The target is the protein component of ribonuclease P from Spirochaetes bacterium DG_61, part of the enzyme that trims the 5′ ends of precursor tRNAs.

Target sequence, possibly one domain of the protein: MHGKKGEIFSRKERIGKQEDIKRLFERGSRYHSKQYTLILLENDLDRLRLAVSMRRKIGGSAVRNYEKRVCREFFRREQGRFGKGFDVLIIVKERTDNFHSSYAALRGLFNRGFHSYLTVHET

The starting design is an 83-residue helical minibinder: HMVPYLDLVDLVTRVAQRLAKLNRKAAASGSKRVMDAAARKTLDAADRLDRYLDSLAARGRITPEEAEALNDLVDVFVDMILG

Folding the sequences together gives this model.
Amino acid sequence: MHGKKGEIFSRKERIGKQEDIKRLFERGSRYHSKQYTLILLENDLDRLRLAVSMRRKIGGSAVRNYEKRVCREFFRREQGRFGKGFDVLIIVKERTDNFHSSYAALRGLFNRGFHSYLTVHET
Amino acid sequence: HMVPYLDLVDLVTRVAQRLAKLNRKAAASGSKRVMDAAARKTLDAADRLDRYLDSLAARGRITPEEAEALNDLVDVFVDMILG
């Protein structure tokens, strides 16, 4: 019963185990833009899951929370476009100037990352 | 000589697991004071890890890119533990 309210980032959409995050860092495929790094790793689930990371020096807690919300809102809106069966990490490297430009950057990065991944791993 | 990246991923993960257990026990207590103390210990441990990783990079024992990735891992774990 996920997505019931549409605006809630649910527990099932979060990577909730340290072992899964460890595997993401060990085995994940990395894709880069100026503002974001995307790490993808296949999981055995029927869904996408998200984690968001950034250095504390990017800003105070309000800044960091806003950056997480931007990433989570993007993910909520767009996850249906990218299939299932992936754990996804977004690393935020720069603050958002403009919501729409950050959204477009995420969309471009996700398009490139998933396309490249599926092309390499198409068997 | 260089410290293997994956050994440091393991180290950070083991520290995070101990901190997660600490915070789960604190939450089970129902005490805000106990939970606040656990959160402070978590932030202090993360700071020590970050400084250790930065010092390894400064001494050439890992690359700056590896230190950045490991610092990002610490941040992901702290976010998972503290919400």

The site spans helices, strands and loops of the target. It combines a hydrophobic patch of Ile21, Phe25, Leu89 and Ile91 with polar and charged residues, including Gln18, Lys22, Glu26, Arg30, Arg55 and Arg56. The binder lays helix 3 across the patch and helix 1 beside target Lys22 and Glu26, while helix 2 reaches target Arg56. All structures and outcomes here are computed, and none has been checked by experiment.

Each variant is compared with the current lead, initially the starting design. The first, Tyr5Arg, ranks about the same. In helix 1, the tyrosine only grazes target Phe25 and Arg30. Arginine hydrogen-bonds to the Phe25 backbone but brings its positive charge near Arg30, so gain and cost may cancel. New salt bridges from binder Asp47 and Asp75 to target Arg56 do not tip the balance, and the swap is dropped.

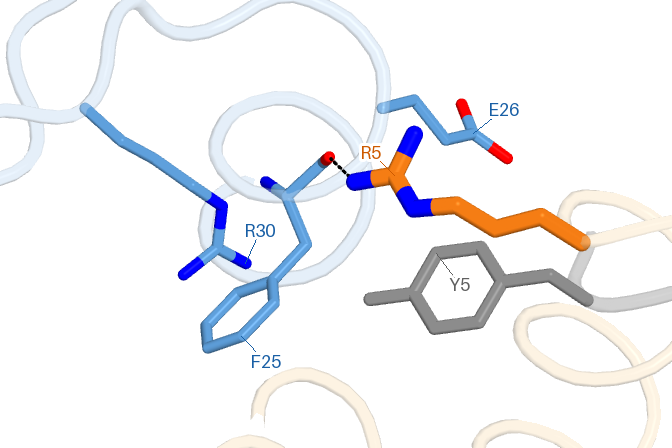
Tyr5Arg beside target Phe25, Glu26 and Arg30, with the old side chain gray, the new one orange and target residues blue. Dashes in these pictures mark polar contacts in a single prediction; only those that persist from model to model count as bonds in the text.

Ala27Gln is disfavored by the calculation. This helix 1 alanine has no lasting contact with the target, yet the variant cannot be placed reliably. The contacts offer no explanation.

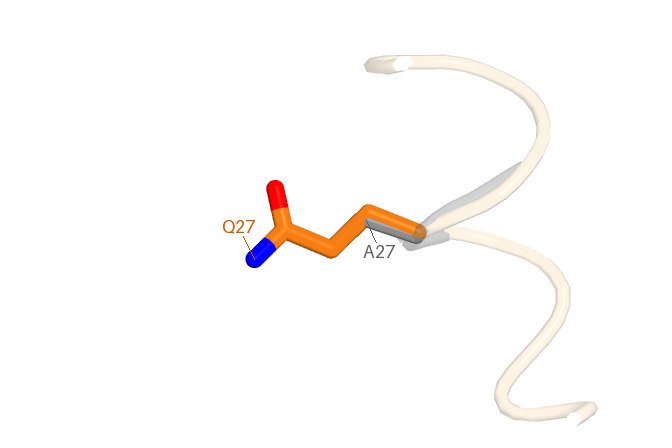
Ala27Gln overlaid on the lead's pose, with no target residue near enough to draw.

Thr13Ile ranks worse. The threonine, in helix 1, rests against target Lys22, and with isoleucine the binding mode becomes uncertain. The position may have little room for a larger side chain, or may benefit from the hydroxyl.

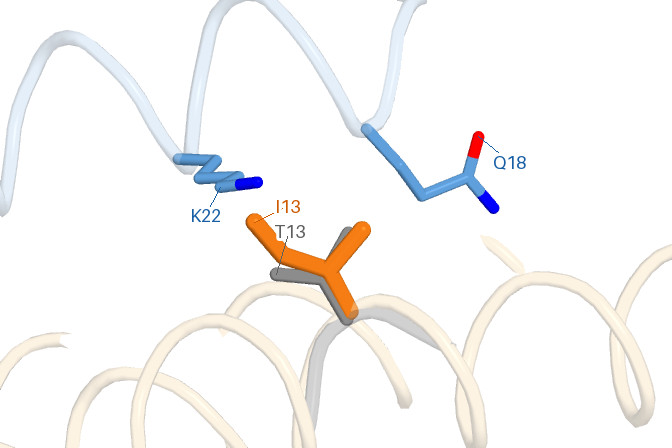
Thr13Ile overlaid on the lead's pose, near target Gln18 and Lys22.

With Phe77Leu, the ranking is essentially unchanged. The helix 3 phenylalanine lies against target Gln18 and Ile21, whereas leucine keeps no consistent contact and the binder shifts. The rearrangement may compensate for the missing ring, but the lead keeps phenylalanine.

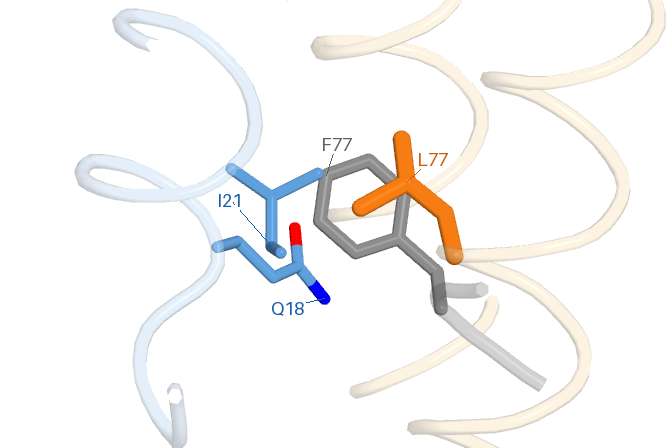
Phe77Leu with target Gln18 and Ile21.

Val76Ser is predicted to destabilize the complex. From helix 3, the valine nestles among target Ile21, Ser53 and Leu89. The serine variant has no dependable placement, plausibly because a small polar group fills this largely hydrophobic spot poorly.

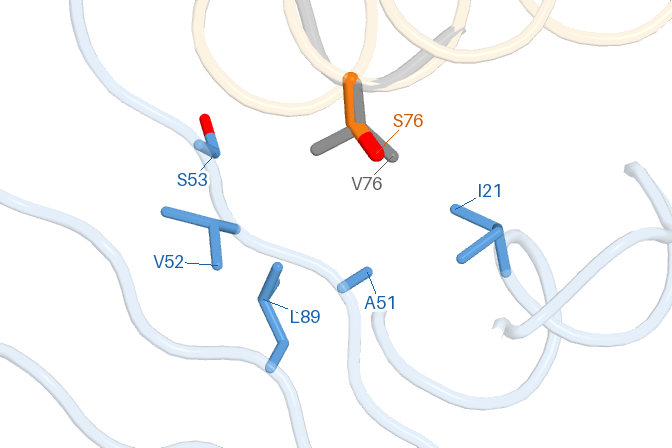
Val76Ser overlaid on the lead's pose, among target Ile21, Ala51, Val52, Ser53 and Leu89.

The calculation disfavors Glu68Lys. The helix 3 glutamate only brushes target Arg55, but reversing its charge leaves the docking unresolved. Repulsion between lysine and this basic part of the target is a likely cause.

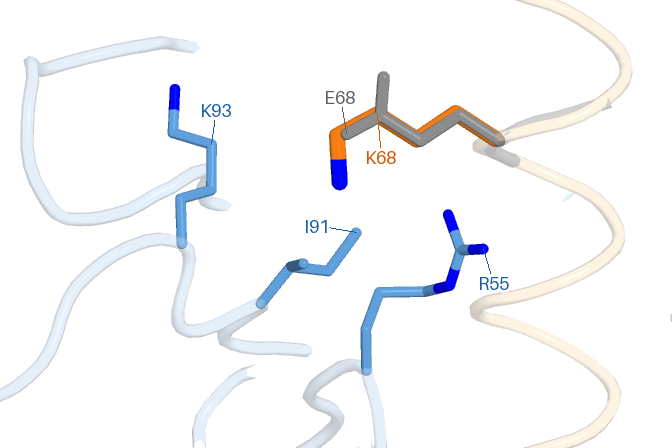
Glu68Lys overlaid on the lead's pose, near target Arg55, Ile91 and Lys93.

Met2Arg, in the binder's N-terminal loop, ranks worse. Methionine makes no persistent target contact, and the arginine variant finds no well-defined position. Added positive charge may be unwelcome near a basic target, though no contact shows this.

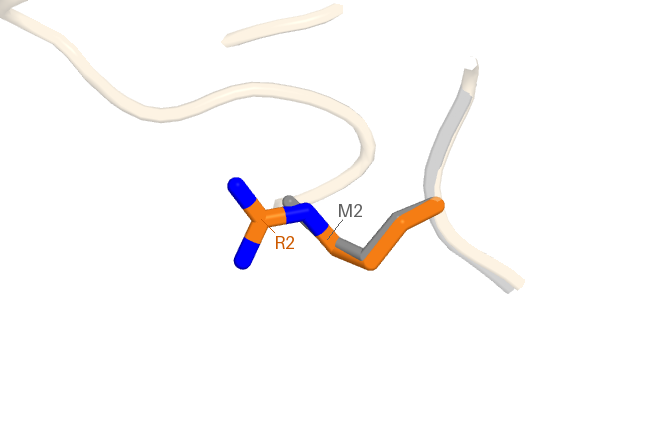
Met2Arg overlaid on the lead's pose, with no target residue in drawing range.

Tyr5Ala is predicted to weaken the complex. Although the tyrosine's contact with target Phe25 and Arg30 is light, trimming it to a methyl group leaves the pose in doubt. Since arginine is tolerated, this position appears to need reach more than an aromatic ring.

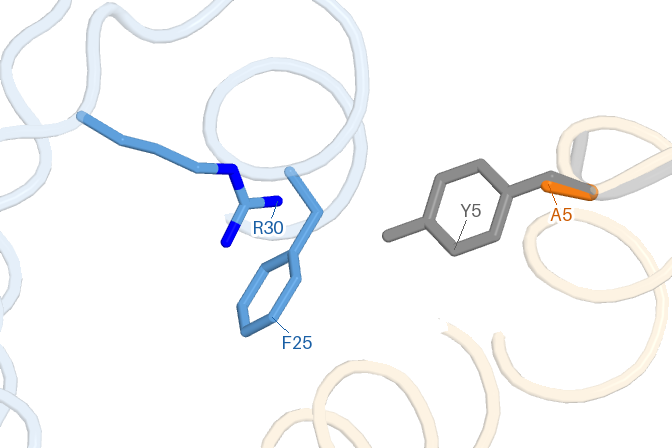
Tyr5Ala overlaid on the lead's pose, beside target Phe25 and Arg30.

Leu53Phe ranks below the lead. The leucine, in helix 2, does not regularly touch the target, and the variant yields no trustworthy arrangement. The bulkier ring might disturb the binder's own packing, which the interface contacts cannot reveal.

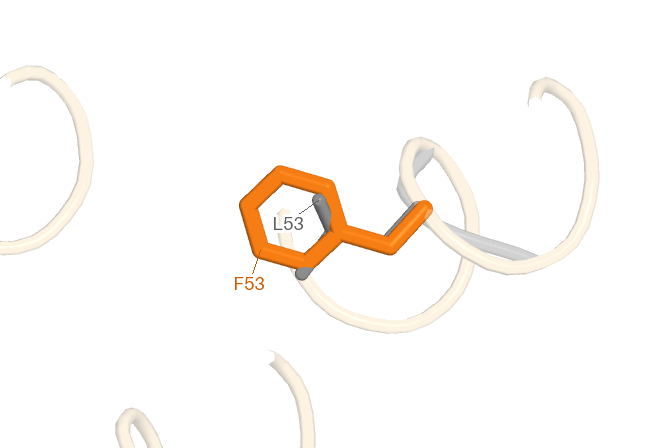
Leu53Phe overlaid on the lead's pose, with no target residue close enough to show.

Met80Gly is disfavored. Near the end of helix 3, methionine covers target Gly16, Lys17 and Ile21, while the glycine variant cannot be docked with confidence. Glycine removes that nonpolar surface and tends to loosen helices, and either effect could contribute.

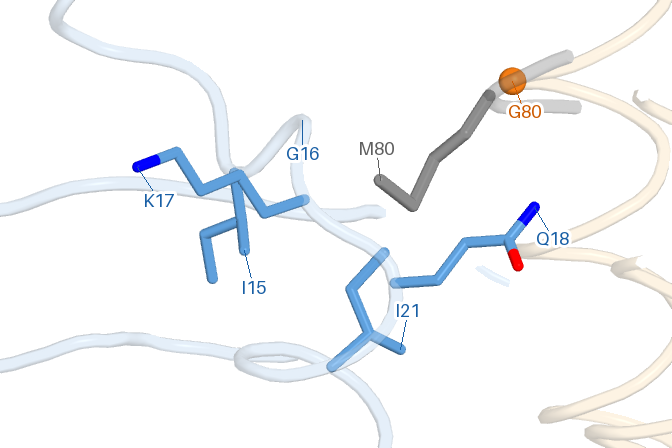
Met80Gly with target Ile15, Gly16, Lys17, Gln18 and Ile21.

Asp10Gln is predicted to stabilize the complex greatly. The helix 1 aspartate forms a salt bridge with target Lys22 but also sits near the negative charge of target Glu26. Neutral glutamine keeps only a light touch on Lys22, which suggests that relieving repulsion is worth more than the bridge.

Elsewhere, binder Tyr5 gains a hydrogen bond to the backbone of target Phe25, the backbone of binder Ala16 bonds to target Gln18, and binder Asp47 pairs with target Arg56. Binder Val9 loses contact with target Lys22, as does binder Met80 with target Gly16. This variant becomes the current lead, and Gln10 is carried forward.

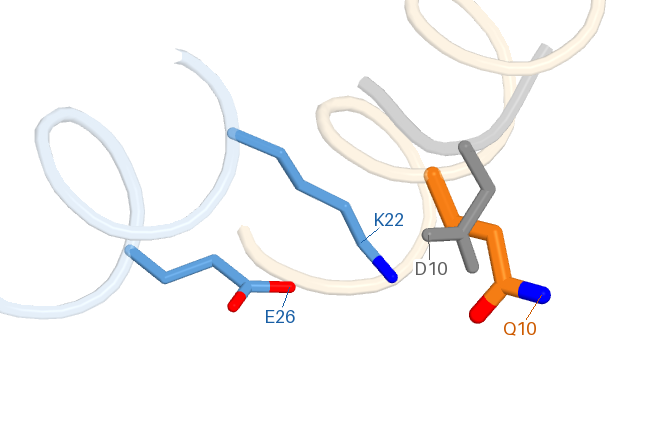
Asp10Gln with target Lys22 and Glu26.

Gln17Met ranks far worse than the new lead. The helix 1 glutamine skims target Gln18 and Glu19, and methionine skims only Gln18. Binder Asp75 also loses its packing against target Arg56, and binder Val76 against target Ile91. An amide probably suits these polar neighbors better, though such faint local contacts hardly explain so large a drop.

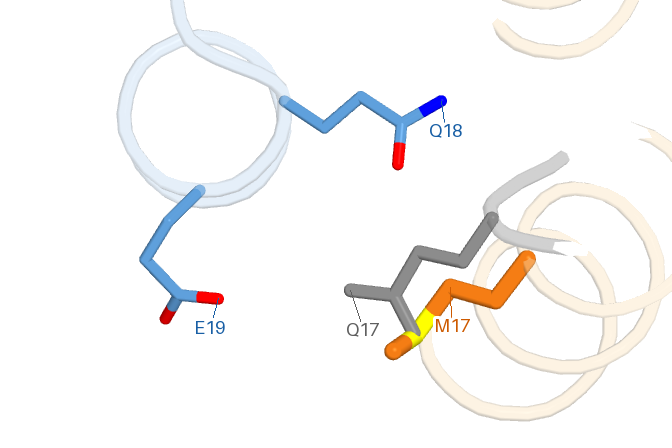
Gln17Met with target Gln18 and Glu19.

The calculation strongly disfavors Val9Asp. In helix 1, the valine leans on target Glu26, and with aspartate no convincing pose emerges. The swap puts an acid back beside Glu26, probably creating the kind of repulsion that Asp10Gln relieves.

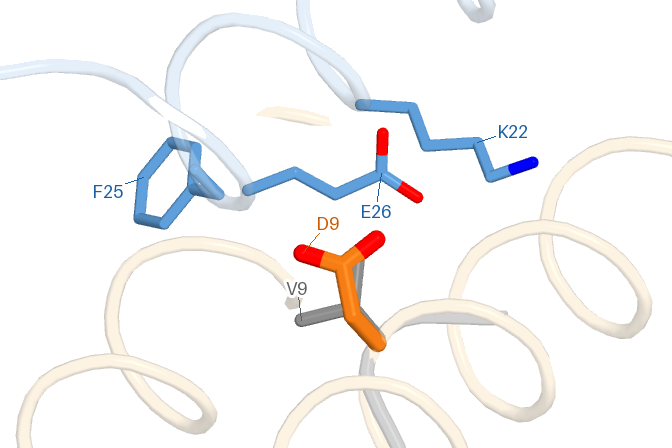
Val9Asp overlaid on the lead's pose, near target Lys22, Phe25 and Glu26.

Thr13Gln is predicted to destabilize the complex severely. Threonine's contact with target Lys22 disappears, and the binder adopts a different pose in which glutamine has no regular partner. Both a nonpolar and a polar replacement fare worse here, pointing to threonine's compact size as the useful feature.

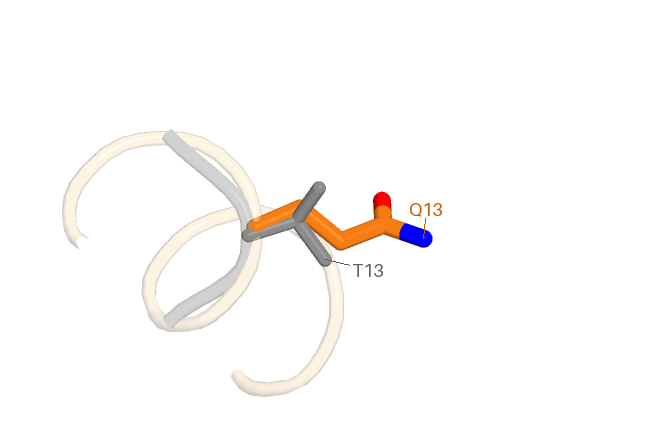
Thr13Gln with the previous binder overlaid on the new pose and no target residue near enough to draw.

Phe77Trp ranks worse. Tryptophan keeps the contact with target Gln18 but gives up Ile21. Binder Thr13, Ala16 and Glu68 also lose their interactions with target Lys22, Gln18 and Arg55, respectively, suggesting that the larger ring nudges the helices out of place.

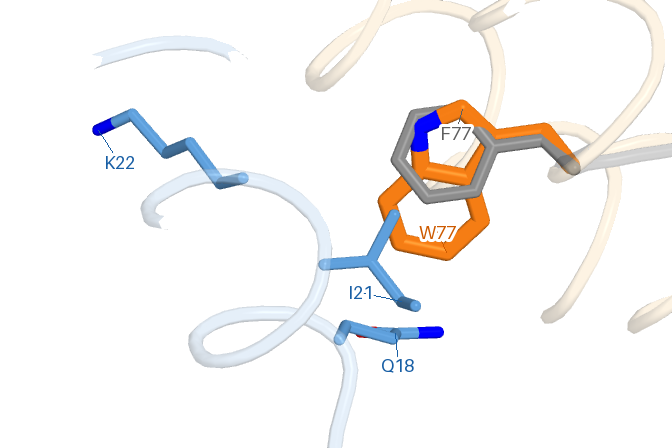
Phe77Trp with target Gln18, Ile21 and Lys22.

Phe77Ile is disfavored by the calculation. Isoleucine just reaches target Gln18 and misses Ile21. Lost packing may not be the whole reason, because leucine loses it too without penalty, albeit in the starting design. Isoleucine's branching next to the backbone may fit this helix less well.

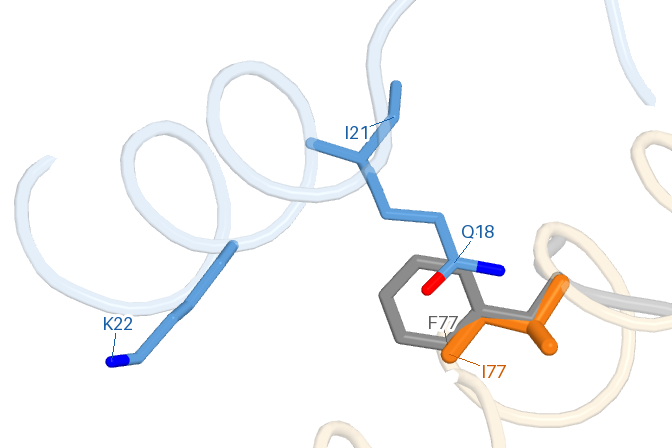
Phe77Ile with target Gln18, Ile21 and Lys22.

Asp47Glu is favored by the calculation and becomes the current lead. The helix 2 aspartate forms a salt bridge with target Arg56, while the longer glutamate only grazes it, so the contacts do not explain the gain. Glutamate's greater helix propensity may help, and it preserves negative charge near the arginine.

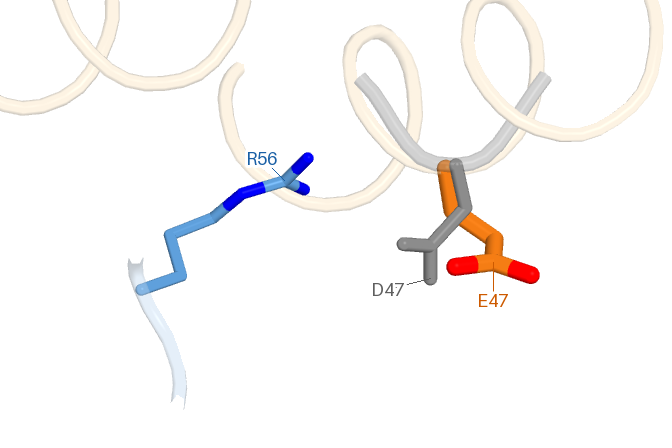
Asp47Glu with target Arg56.

The best design overall is Asp10Gln/Asp47Glu, which ranks far better than the start and has a confidently predicted interface.

Final sequence: HMVPYLDLVQLVTRVAQRLAKLNRKAAASGSKRVMDAAARKTLDAAERLDRYLDSLAARGRITPEEAEALNDLVDVFVDMILG

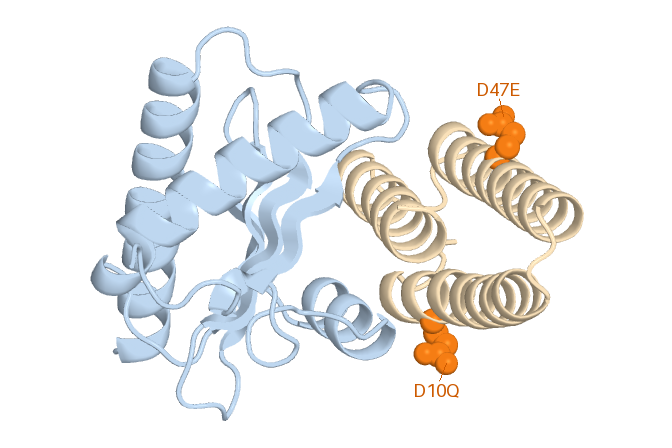
The final complex, with the target pale blue, the binder pale orange and the side chains that differ from the start as orange spheres.

Against this target, the predictions favor a hydrophobic center on binder helix 3. Val76 sits against target Ile21, Phe25 and Ile91, supported by binder Leu73, Phe77 and Met80. Serine at 76 and glycine at 80 are disfavored. At 77, phenylalanine ranks above tryptophan and isoleucine, with leucine tolerated in the starting design.

Around that center, the models favor acids facing the target's arginines. Binder Asp50 and Asp75 pair with target Arg56, Glu68 with Arg55, Asp72 with Arg30 and Arg55, and Asp79 with Arg64. Of these, only Glu68 is tested, and charge reversal ranks worse. At binder position 47, glutamate is preferred to aspartate even without a firm bridge.

Along helix 1, the predictions favor keeping acids away from target Glu26. That means valine at binder position 9 and glutamine at 10, which hydrogen-bonds to target Lys22 in the final model. They also favor a long side chain at 5, compact threonine at 13, and glutamine at 17, where it hydrogen-bonds to target Glu19. Positions outside the interface call for caution too, since the swaps tried at binder positions 2, 27 and 53 all rank worse.